# Nanobody variants against a phage-related protein

The target, a phage-related protein from Actinomycetota: MRGNEKPIRWVGSALDDLRDLPGDAQTDLGYQLDRVQQGLDPDDWKAMKEVGAGCREIRVRTPDGAFRTFYVARFGEVVYVLHCFQKKTQKTSKSDIDLGRRRYKAADAHAKEK

The starting nanobody, numbered sequentially along its chain: EVQLVESGGGLVQPGGSLRLSCAASEFTFVIFGMSWVRQAPGKGLEWVATIRAYRDPTDYVDSVKGRFTISRDNAKKSLYLQMNSLRAEDTAVYYCAAGAVGGVVGTTEFDYRGQGTLVTVSS

Predicted complex (target, then binder):
């Protein structure tokens, strides 16, 4: 059976961000992104307006810690993955937010070229 | 970094069988949808089959349904294509390809692609 699903676009080095995380985090974040490709919500997510309108933060936890993925899917028929990282404090770091913002802008520009 | 190496191609008569293998050398194999694509002489790249990372459904181009079976072994980081009842039109270089998470059926756009293995079906 062929499913209708959105392709993923890894903005900048976002795929490298994911691959740098521990294996369990990669597997769990990947599972959540697969849900998003199908048009479903992640199991645990938070709106990330400080990154950009429509940006969401996927939230997973493993024995190695808390891990996050910024994505946006509202620009069209594509799921844009902006950044994957380990959350090491209660607040998301400014550097992760700033990177998310830069890649959000790149994703927005890419979507408008269609 | 992901490296994909195909093997198992060769010369076979019509009606014969071959089993292609693809060895991945990257830890992230389990998160990728995996596909086989092929390029016949003088033609563009054609999608053949996809097996998804997290869901079980496999999908095939109509011309190979019932003859080809895609499978994967996550522990061995390997992808396979069992090709039965081969026909002359199956002659092509076959490439192993890794899509983003979940995989996208019918696409020839991939994050990683191997160098290919030649399958020749000829009397």
């Amino acid at each position: 059976m062929r499913g209708n699903e959105k392709p993923i676009r890894w903005v900048g080095s976002a795929l490298d961000d994911l691959r740098d995380l521990p294996g369990d985090a990669q597997t769990d974040l990947g599972y959540q992104l697969d849900r998003v490709q199908q048009g479903l919500d992640p199991d645990d997510w938070k709106a990330m307006k400080e990154v950009g309108a429509g940006c969401r933060e996927i939230r997973v936890r493993t024995p190695d810690g808390a891990f996050r993925t910024f994505y946006v899917a509202r620009f069209g028929e594509v799921v844009y993955v902006l950044h994957c990282f380990q959350k090491k404090t209660q607040k998301t770091s400014k550097s992760d937010i700033d990177l998310g913002r830069r890649r959000y802008k790149a994703a927005d520009a890419h979507a408008k070229e269609k | 970094e992901v490296q994909l190496v195909e093997s198992g191609g060769g010369l076979v008569q019509p009606g014969g069988s071959l089993r292609l293998s693809c060895a991945a050398s990257e830890f992230t194999f389990v998160i990728f949808g995996m596909s086989w694509v092929r390029q016949a002489p003088g033609k563009g790249l054609e999608w053949v089959a996809t097996i998804r990372a997290y869901r079980d459904p496999t999908d095939y181009v109509d011309s190979v349904k019932g003859r080809f079976t895609i499978s994967r072994d996550n522990a061995k980081k390997s992808l396979y294509l069992q090709m039965n009842s081969l026909r002359a039109e199956d002659t092509a270089v076959y490439y192993c390809a890794a899509g983003a998470v979940g995989g996208v059926v019918g696409t020839t756009e991939f994050d990683y692609r191997g160098q290919g293995t030649l399958v020749t079906v000829s009397s």

All structures and binding outcomes here are computed predictions, with no experimental measurements behind them.

1. Q: Should the nanobody mutation Y112W go into an affinity-maturation round?

A: No, it is predicted to weaken binding. Y112, in CDR3, rests against the target's L15, and with tryptophan there the nanobody has no reliable modelled placement. The larger ring may fit this spot poorly. The starting design remains the current lead.

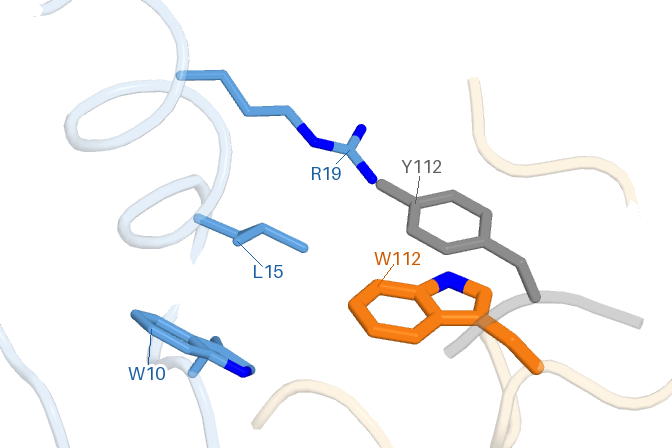
Y112W beside target W10, L15 and R19, with the old side chain gray, the new one orange and target residues blue. In every panel, a dashed line is a polar contact in that particular model; only those that persist from model to model count as bonds in the text.

2. Q: Does F32L make a better binder, a worse one or an equivalent one?

A: A far worse one, by prediction. F32 in CDR1 only grazes target L15, yet the leucine variant cannot be placed with confidence. So light a contact hardly explains the loss; the aromatic ring may help support the binding loops.

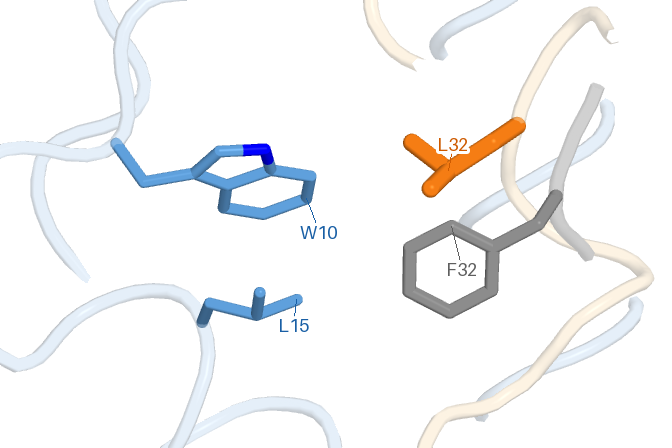
F32L with target W10 and L15.

3. Q: In which direction does Y54R shift affinity?

A: Predicted affinity drops steeply. Y54 in CDR2 lies against G30, Y31 and D34 on a target helix and hydrogen-bonds to the backbone of target T27 and Y31. With arginine, the binding arrangement is uncertain. Glycine leaves an open patch on a helix, which a flat ring probably covers better than a flexible, charged chain.

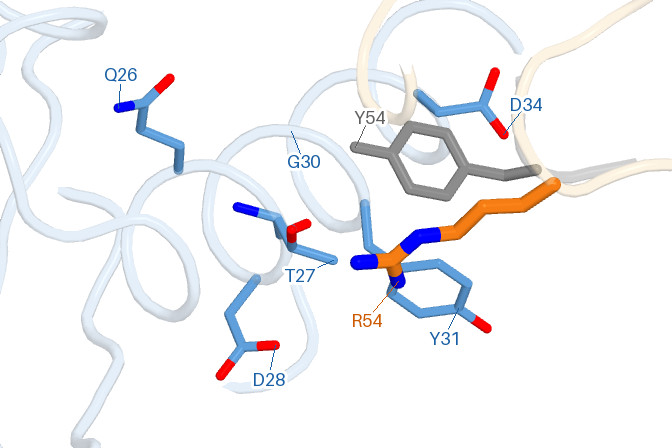
Y54R laid onto the earlier design's pose, near target T27, G30, Y31 and D34.

4. Q: Would T28N hurt the nanobody's grip on the target?

A: No, it is expected to improve it greatly. T28 in CDR1 merely brushes target Q26, whereas asparagine hydrogen-bonds to target T27 and to the backbone of target G23. Its amide reaches farther than threonine's hydroxyl and seems well matched to these polar groups on the helix. This variant becomes the current lead.

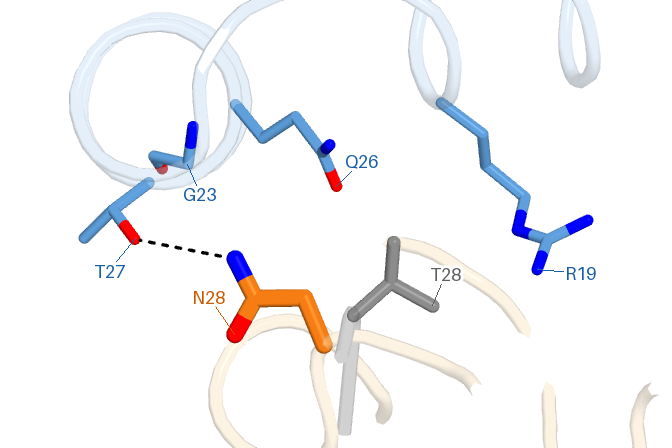
T28N with target R19, G23, Q26 and T27.

5. Q: Could R52S boost binding over the current lead?

A: No, computed binding falls sharply. R52 in CDR2 forms a salt bridge with E5 in a target loop. Serine is short and uncharged, so it cannot replace that pairing, which may be why the variant has no dependable pose.

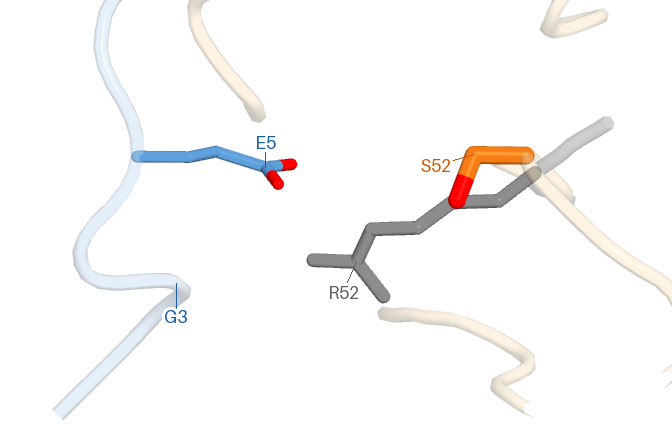
R52S laid onto the earlier design's pose, near target G3 and E5.

6. Q: Is N28E worth carrying into affinity maturation?

A: No, it is predicted to undermine binding badly. N28 hydrogen-bonds to target G23 and T27, and with glutamate no convincing complex emerges. Glutamate is longer, carries a charge and lacks the amide's hydrogen-bond donor, any of which could spoil the fit.

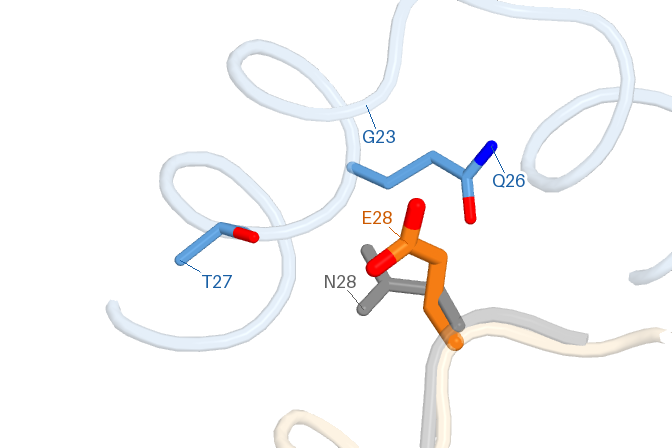
N28E laid onto the earlier design's pose, near target G23, Q26 and T27.

7. Q: How does N28V rate: better, worse or equivalent?

A: Much worse in predicted binding. Valine leans on target Q26, and binder F32 picks up contact with target L15, but the hydrogen bonds to target G23 and T27 are gone. Nonpolar packing appears a poor substitute for them.

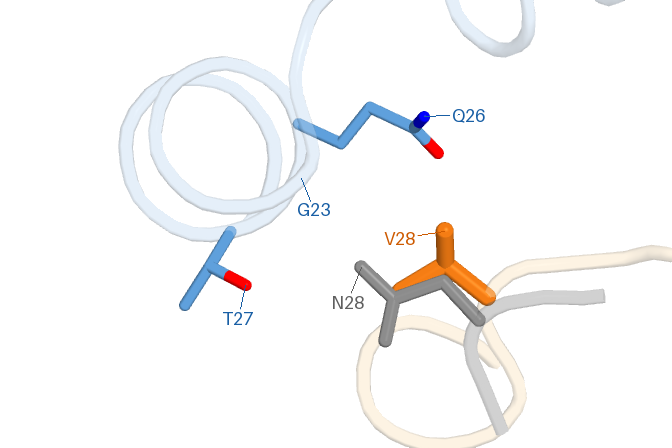
N28V with target G23, Q26 and T27.

8. Q: Which way does Y54N move affinity?

A: Far downward, according to the prediction. The tyrosine covers target G30, Y31 and D34, while the asparagine variant has no trustworthy placement. A small amide can form hydrogen bonds, but presumably cannot replace the ring's broad surface.

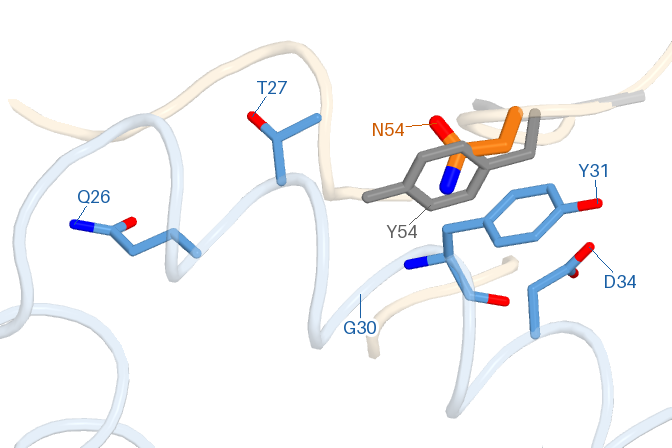
Y54N with target T27, G30, Y31 and D34.

9. Q: Would Y54E loosen the nanobody's hold?

A: Yes, the modelled hold is much weaker, and the pose is in doubt. Glutamate removes the ring that lies on the target helix. It would also bring a negative charge near target D34, which may add repulsion.

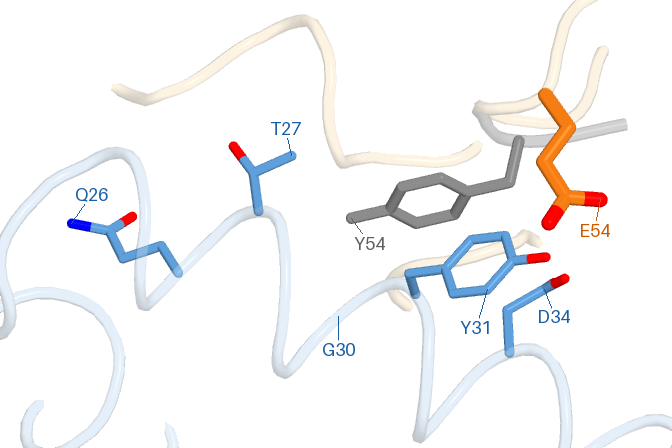
Y54E laid onto the earlier design's pose, near target T27, G30, Y31 and D34.

10. Q: Could V101Q strengthen binding?

A: No, a large loss is predicted. V101 in CDR3 nestles between the target's strand residues I8 and W10 and its helix residues G30, L33 and D34. Glutamine leaves the complex poorly defined, probably because a longer, polar side chain is ill suited to this largely hydrophobic site.

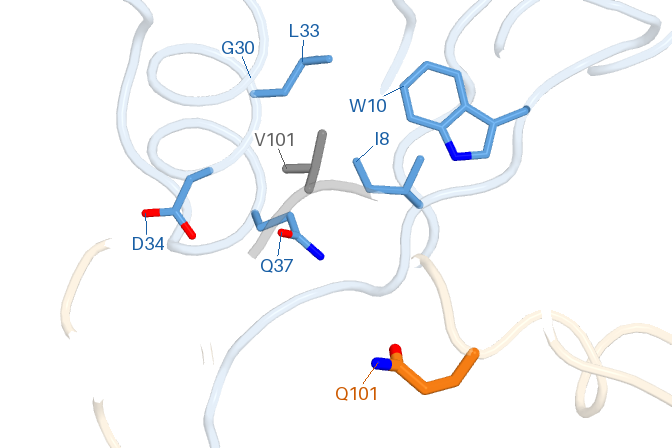
V101Q laid onto the earlier design's pose, near target I8, W10, G30, L33 and D34.

11. Q: Does V101P belong in an affinity-maturation round?

A: No, it is expected to cost a great deal of binding. Proline still meets target W10 and G30 and has a backbone hydrogen bond to target Q37, while binder A100 gains contact with target I8. However, valine's packing against target I8, L33 and D34 disappears. Proline's ring seems to fill the site less fully, and may also constrain the loop.

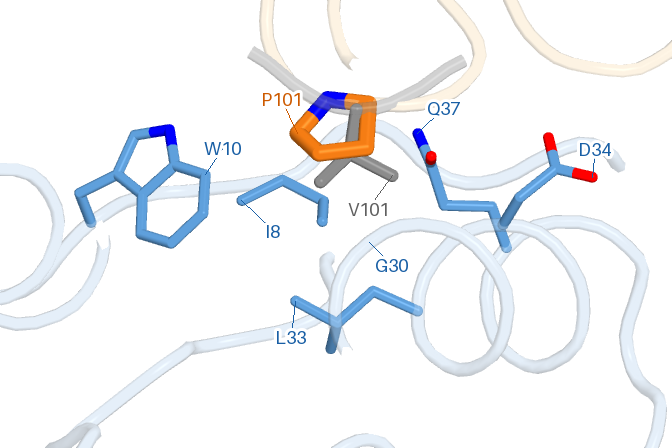
V101P with target I8, W10, G30, L33, D34 and Q37.

12. Q: Is the P57K variant better than, worse than or equivalent to the current lead?

A: It is a better binder, by prediction. Neither proline nor lysine at this CDR2 position touches the target consistently, so the contacts do not explain the gain. P57K joins T28N in the current lead.

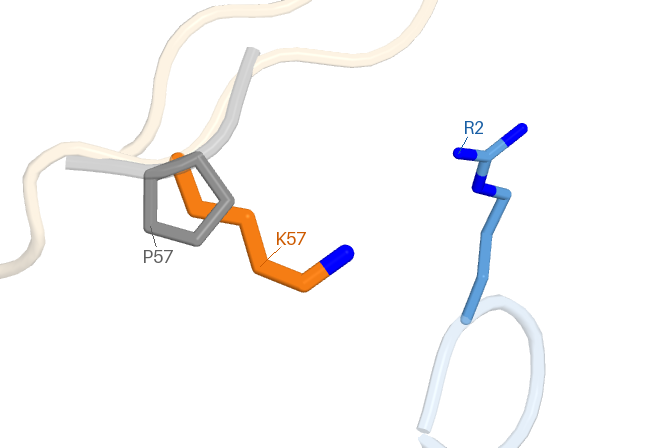
P57K with target R2.

13. Q: In which direction does A100G send affinity?

A: Predicted affinity rises. A100 in CDR3 sits against target W10 and L15. Glycine gives up that packing, and binder V101 loses touch with target D34, but the backbones of binder G100 and G102 now both hydrogen-bond to target Q37. Removing the methyl group may let the loop settle into a shape that suits Q37. The current lead now carries A100G too.

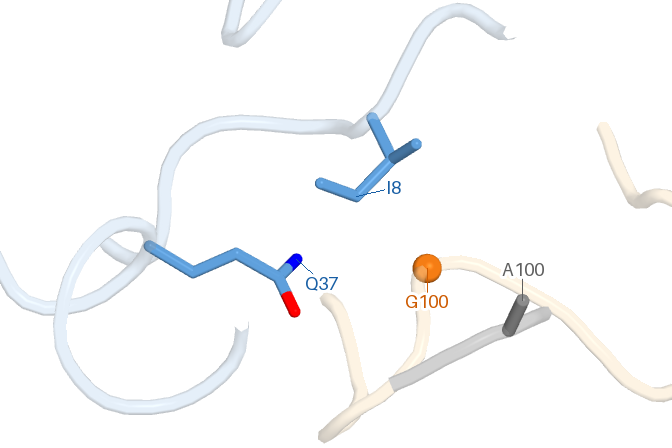
A100G near target I8 and Q37, with the old binder laid onto the new pose.

14. Q: Would Y54F hurt the grip on the target?

A: No, predicted binding holds about steady. Phenylalanine loses the hydrogen bonds to the backbone of target T27 and Y31 but keeps the packing on target G30, Y31 and D34, and binder I31 gains contact with target G30. This suggests that the ring matters more than the hydroxyl. The current lead keeps its tyrosine.

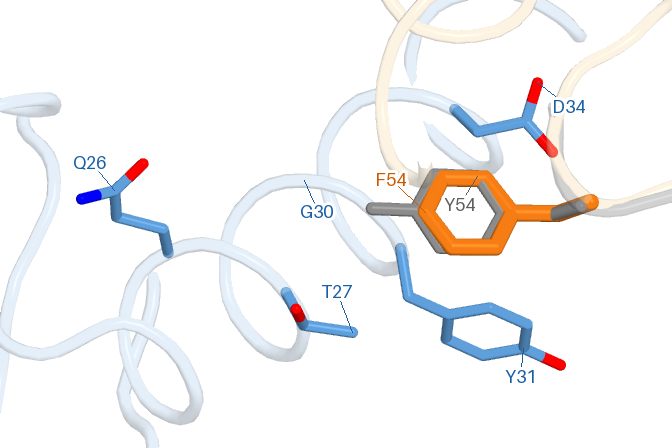
Y54F with target T27, G30, Y31 and D34.

15. Q: Could Y54L raise affinity?

A: No, computed affinity is far lower. Of the tyrosine's target partners, leucine retains only Y31. Elsewhere, binder I31 and F32 gain contact with target Q26 and L15 respectively, and a backbone hydrogen bond to target Q37 passes from binder G100 to V101. Hydrophobicity alone seems insufficient at position 54 without a flat aromatic face.

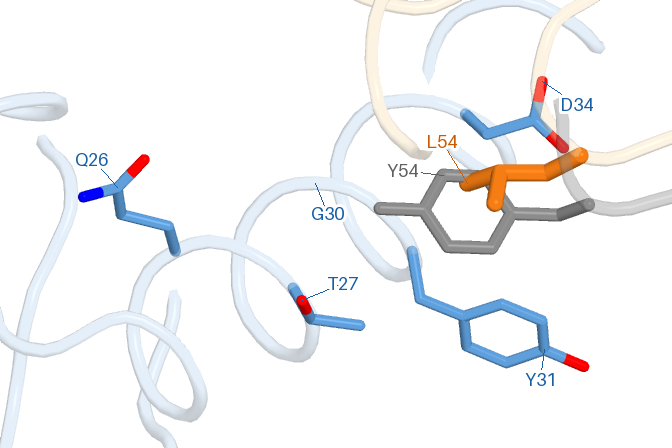
Y54L with target T27, G30, Y31 and D34.

16. Q: Should F27G be taken into affinity maturation?

A: No, it is predicted to weaken binding severely. F27 in CDR1 only skims target R19, and glycine makes no lasting contact. Nearby, binder E26 loses its backbone hydrogen bond to target R19, binder I31 moves from target T27 to Q26, and binder F32 gains contact with target L15. These shifts suggest that the phenylalanine holds CDR1 in shape.

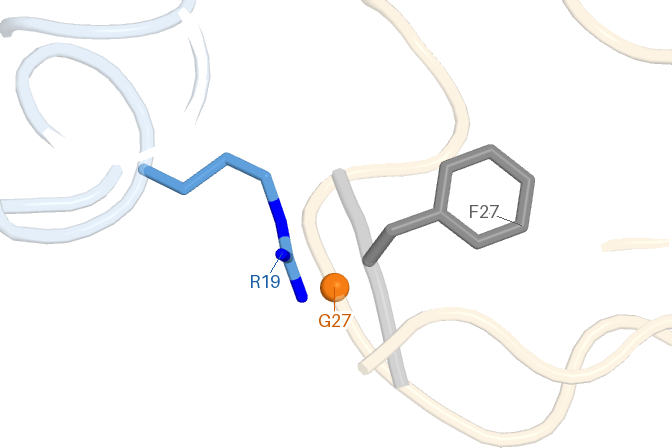
F27G with target R19.

17. Q: Does V105Q give a better, worse or equivalent binder?

A: A worse one, as modelled. V105 in CDR3 rests on G3 in a target loop, while glutamine finds no stable partner on the target. Binder G100 also loses its bond to target Q37. Binder F32 gains packing on target L15, and target D34 gains a salt bridge from binder R52 and packing from binder V101, but these apparently do not compensate.

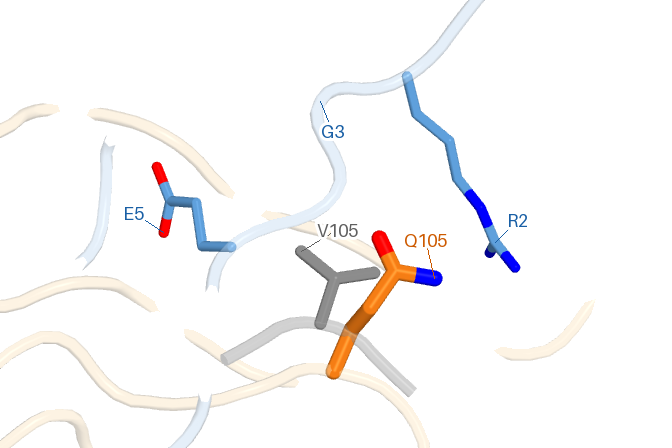
V105Q with target R2, G3 and E5.

18. Q: Which way does G100Y shift affinity?

A: Predicted affinity falls. Tyrosine reaches the target's hydrophobic I8, W10 and L33, but binder positions 100 and 102 both lose their backbone hydrogen bonds to target Q37. As with alanine here, side-chain packing seems worth less than the backbone arrangement that glycine allows.

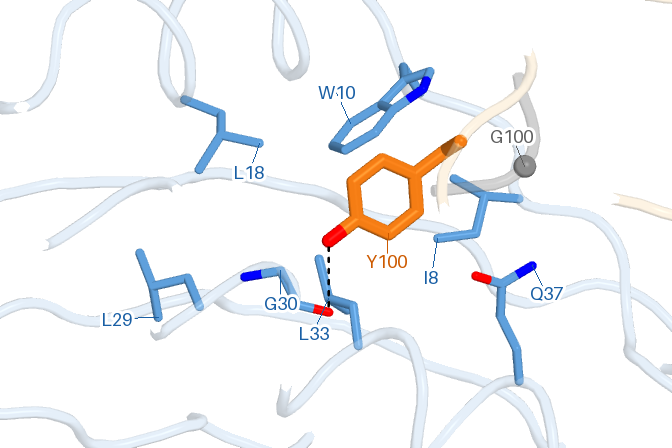
G100Y with target I8, W10, L33 and Q37.

The best design overall carries T28N, P57K and A100G, and is predicted to bind far better than the start, in a confidently modelled complex.

Its sequence: EVQLVESGGGLVQPGGSLRLSCAASEFNFVIFGMSWVRQAPGKGLEWVATIRAYRDKTDYVDSVKGRFTISRDNAKKSLYLQMNSLRAEDTAVYYCAAGGVGGVVGTTEFDYRGQGTLVTVSS

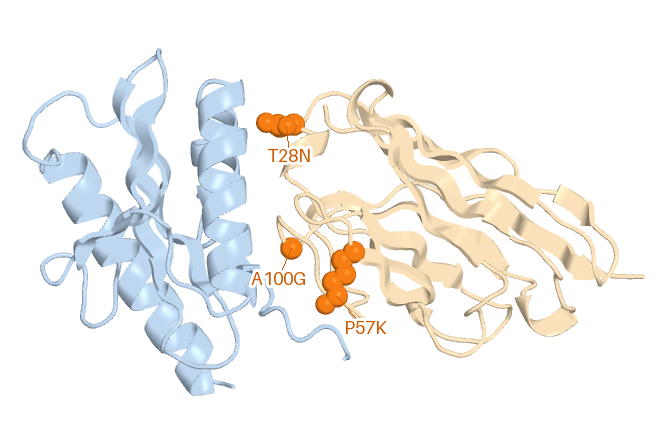
The whole final complex, with the target pale blue, the binder pale orange and the side chains that differ from the start as orange spheres.

The predictions favor a binder that covers the target helix from G23 to Q38 and reaches the neighbouring strand at I8 and W10. In CDR1, they favor asparagine at 28 for hydrogen bonds to the helix, with phenylalanines at 27 and 32, probably as loop supports. In CDR2, they favor tyrosine or phenylalanine at 54, flanked by R52 and R55, which between them form salt bridges with target E5 and D34. Lysine is preferred to proline at binder position 57, for reasons the contacts do not reveal.

In CDR3, predicted binding is best with glycine at 100, where the backbone engages target Q37, compact valines at 101 and 105, and tyrosine rather than tryptophan at 112. The changes to avoid in the binder are glutamate or valine at 28, loss of the aromatic rings at 27, 32 or 54, serine in place of the charged R52, added bulk at 100, proline at 101, and glutamine at 101 or 105.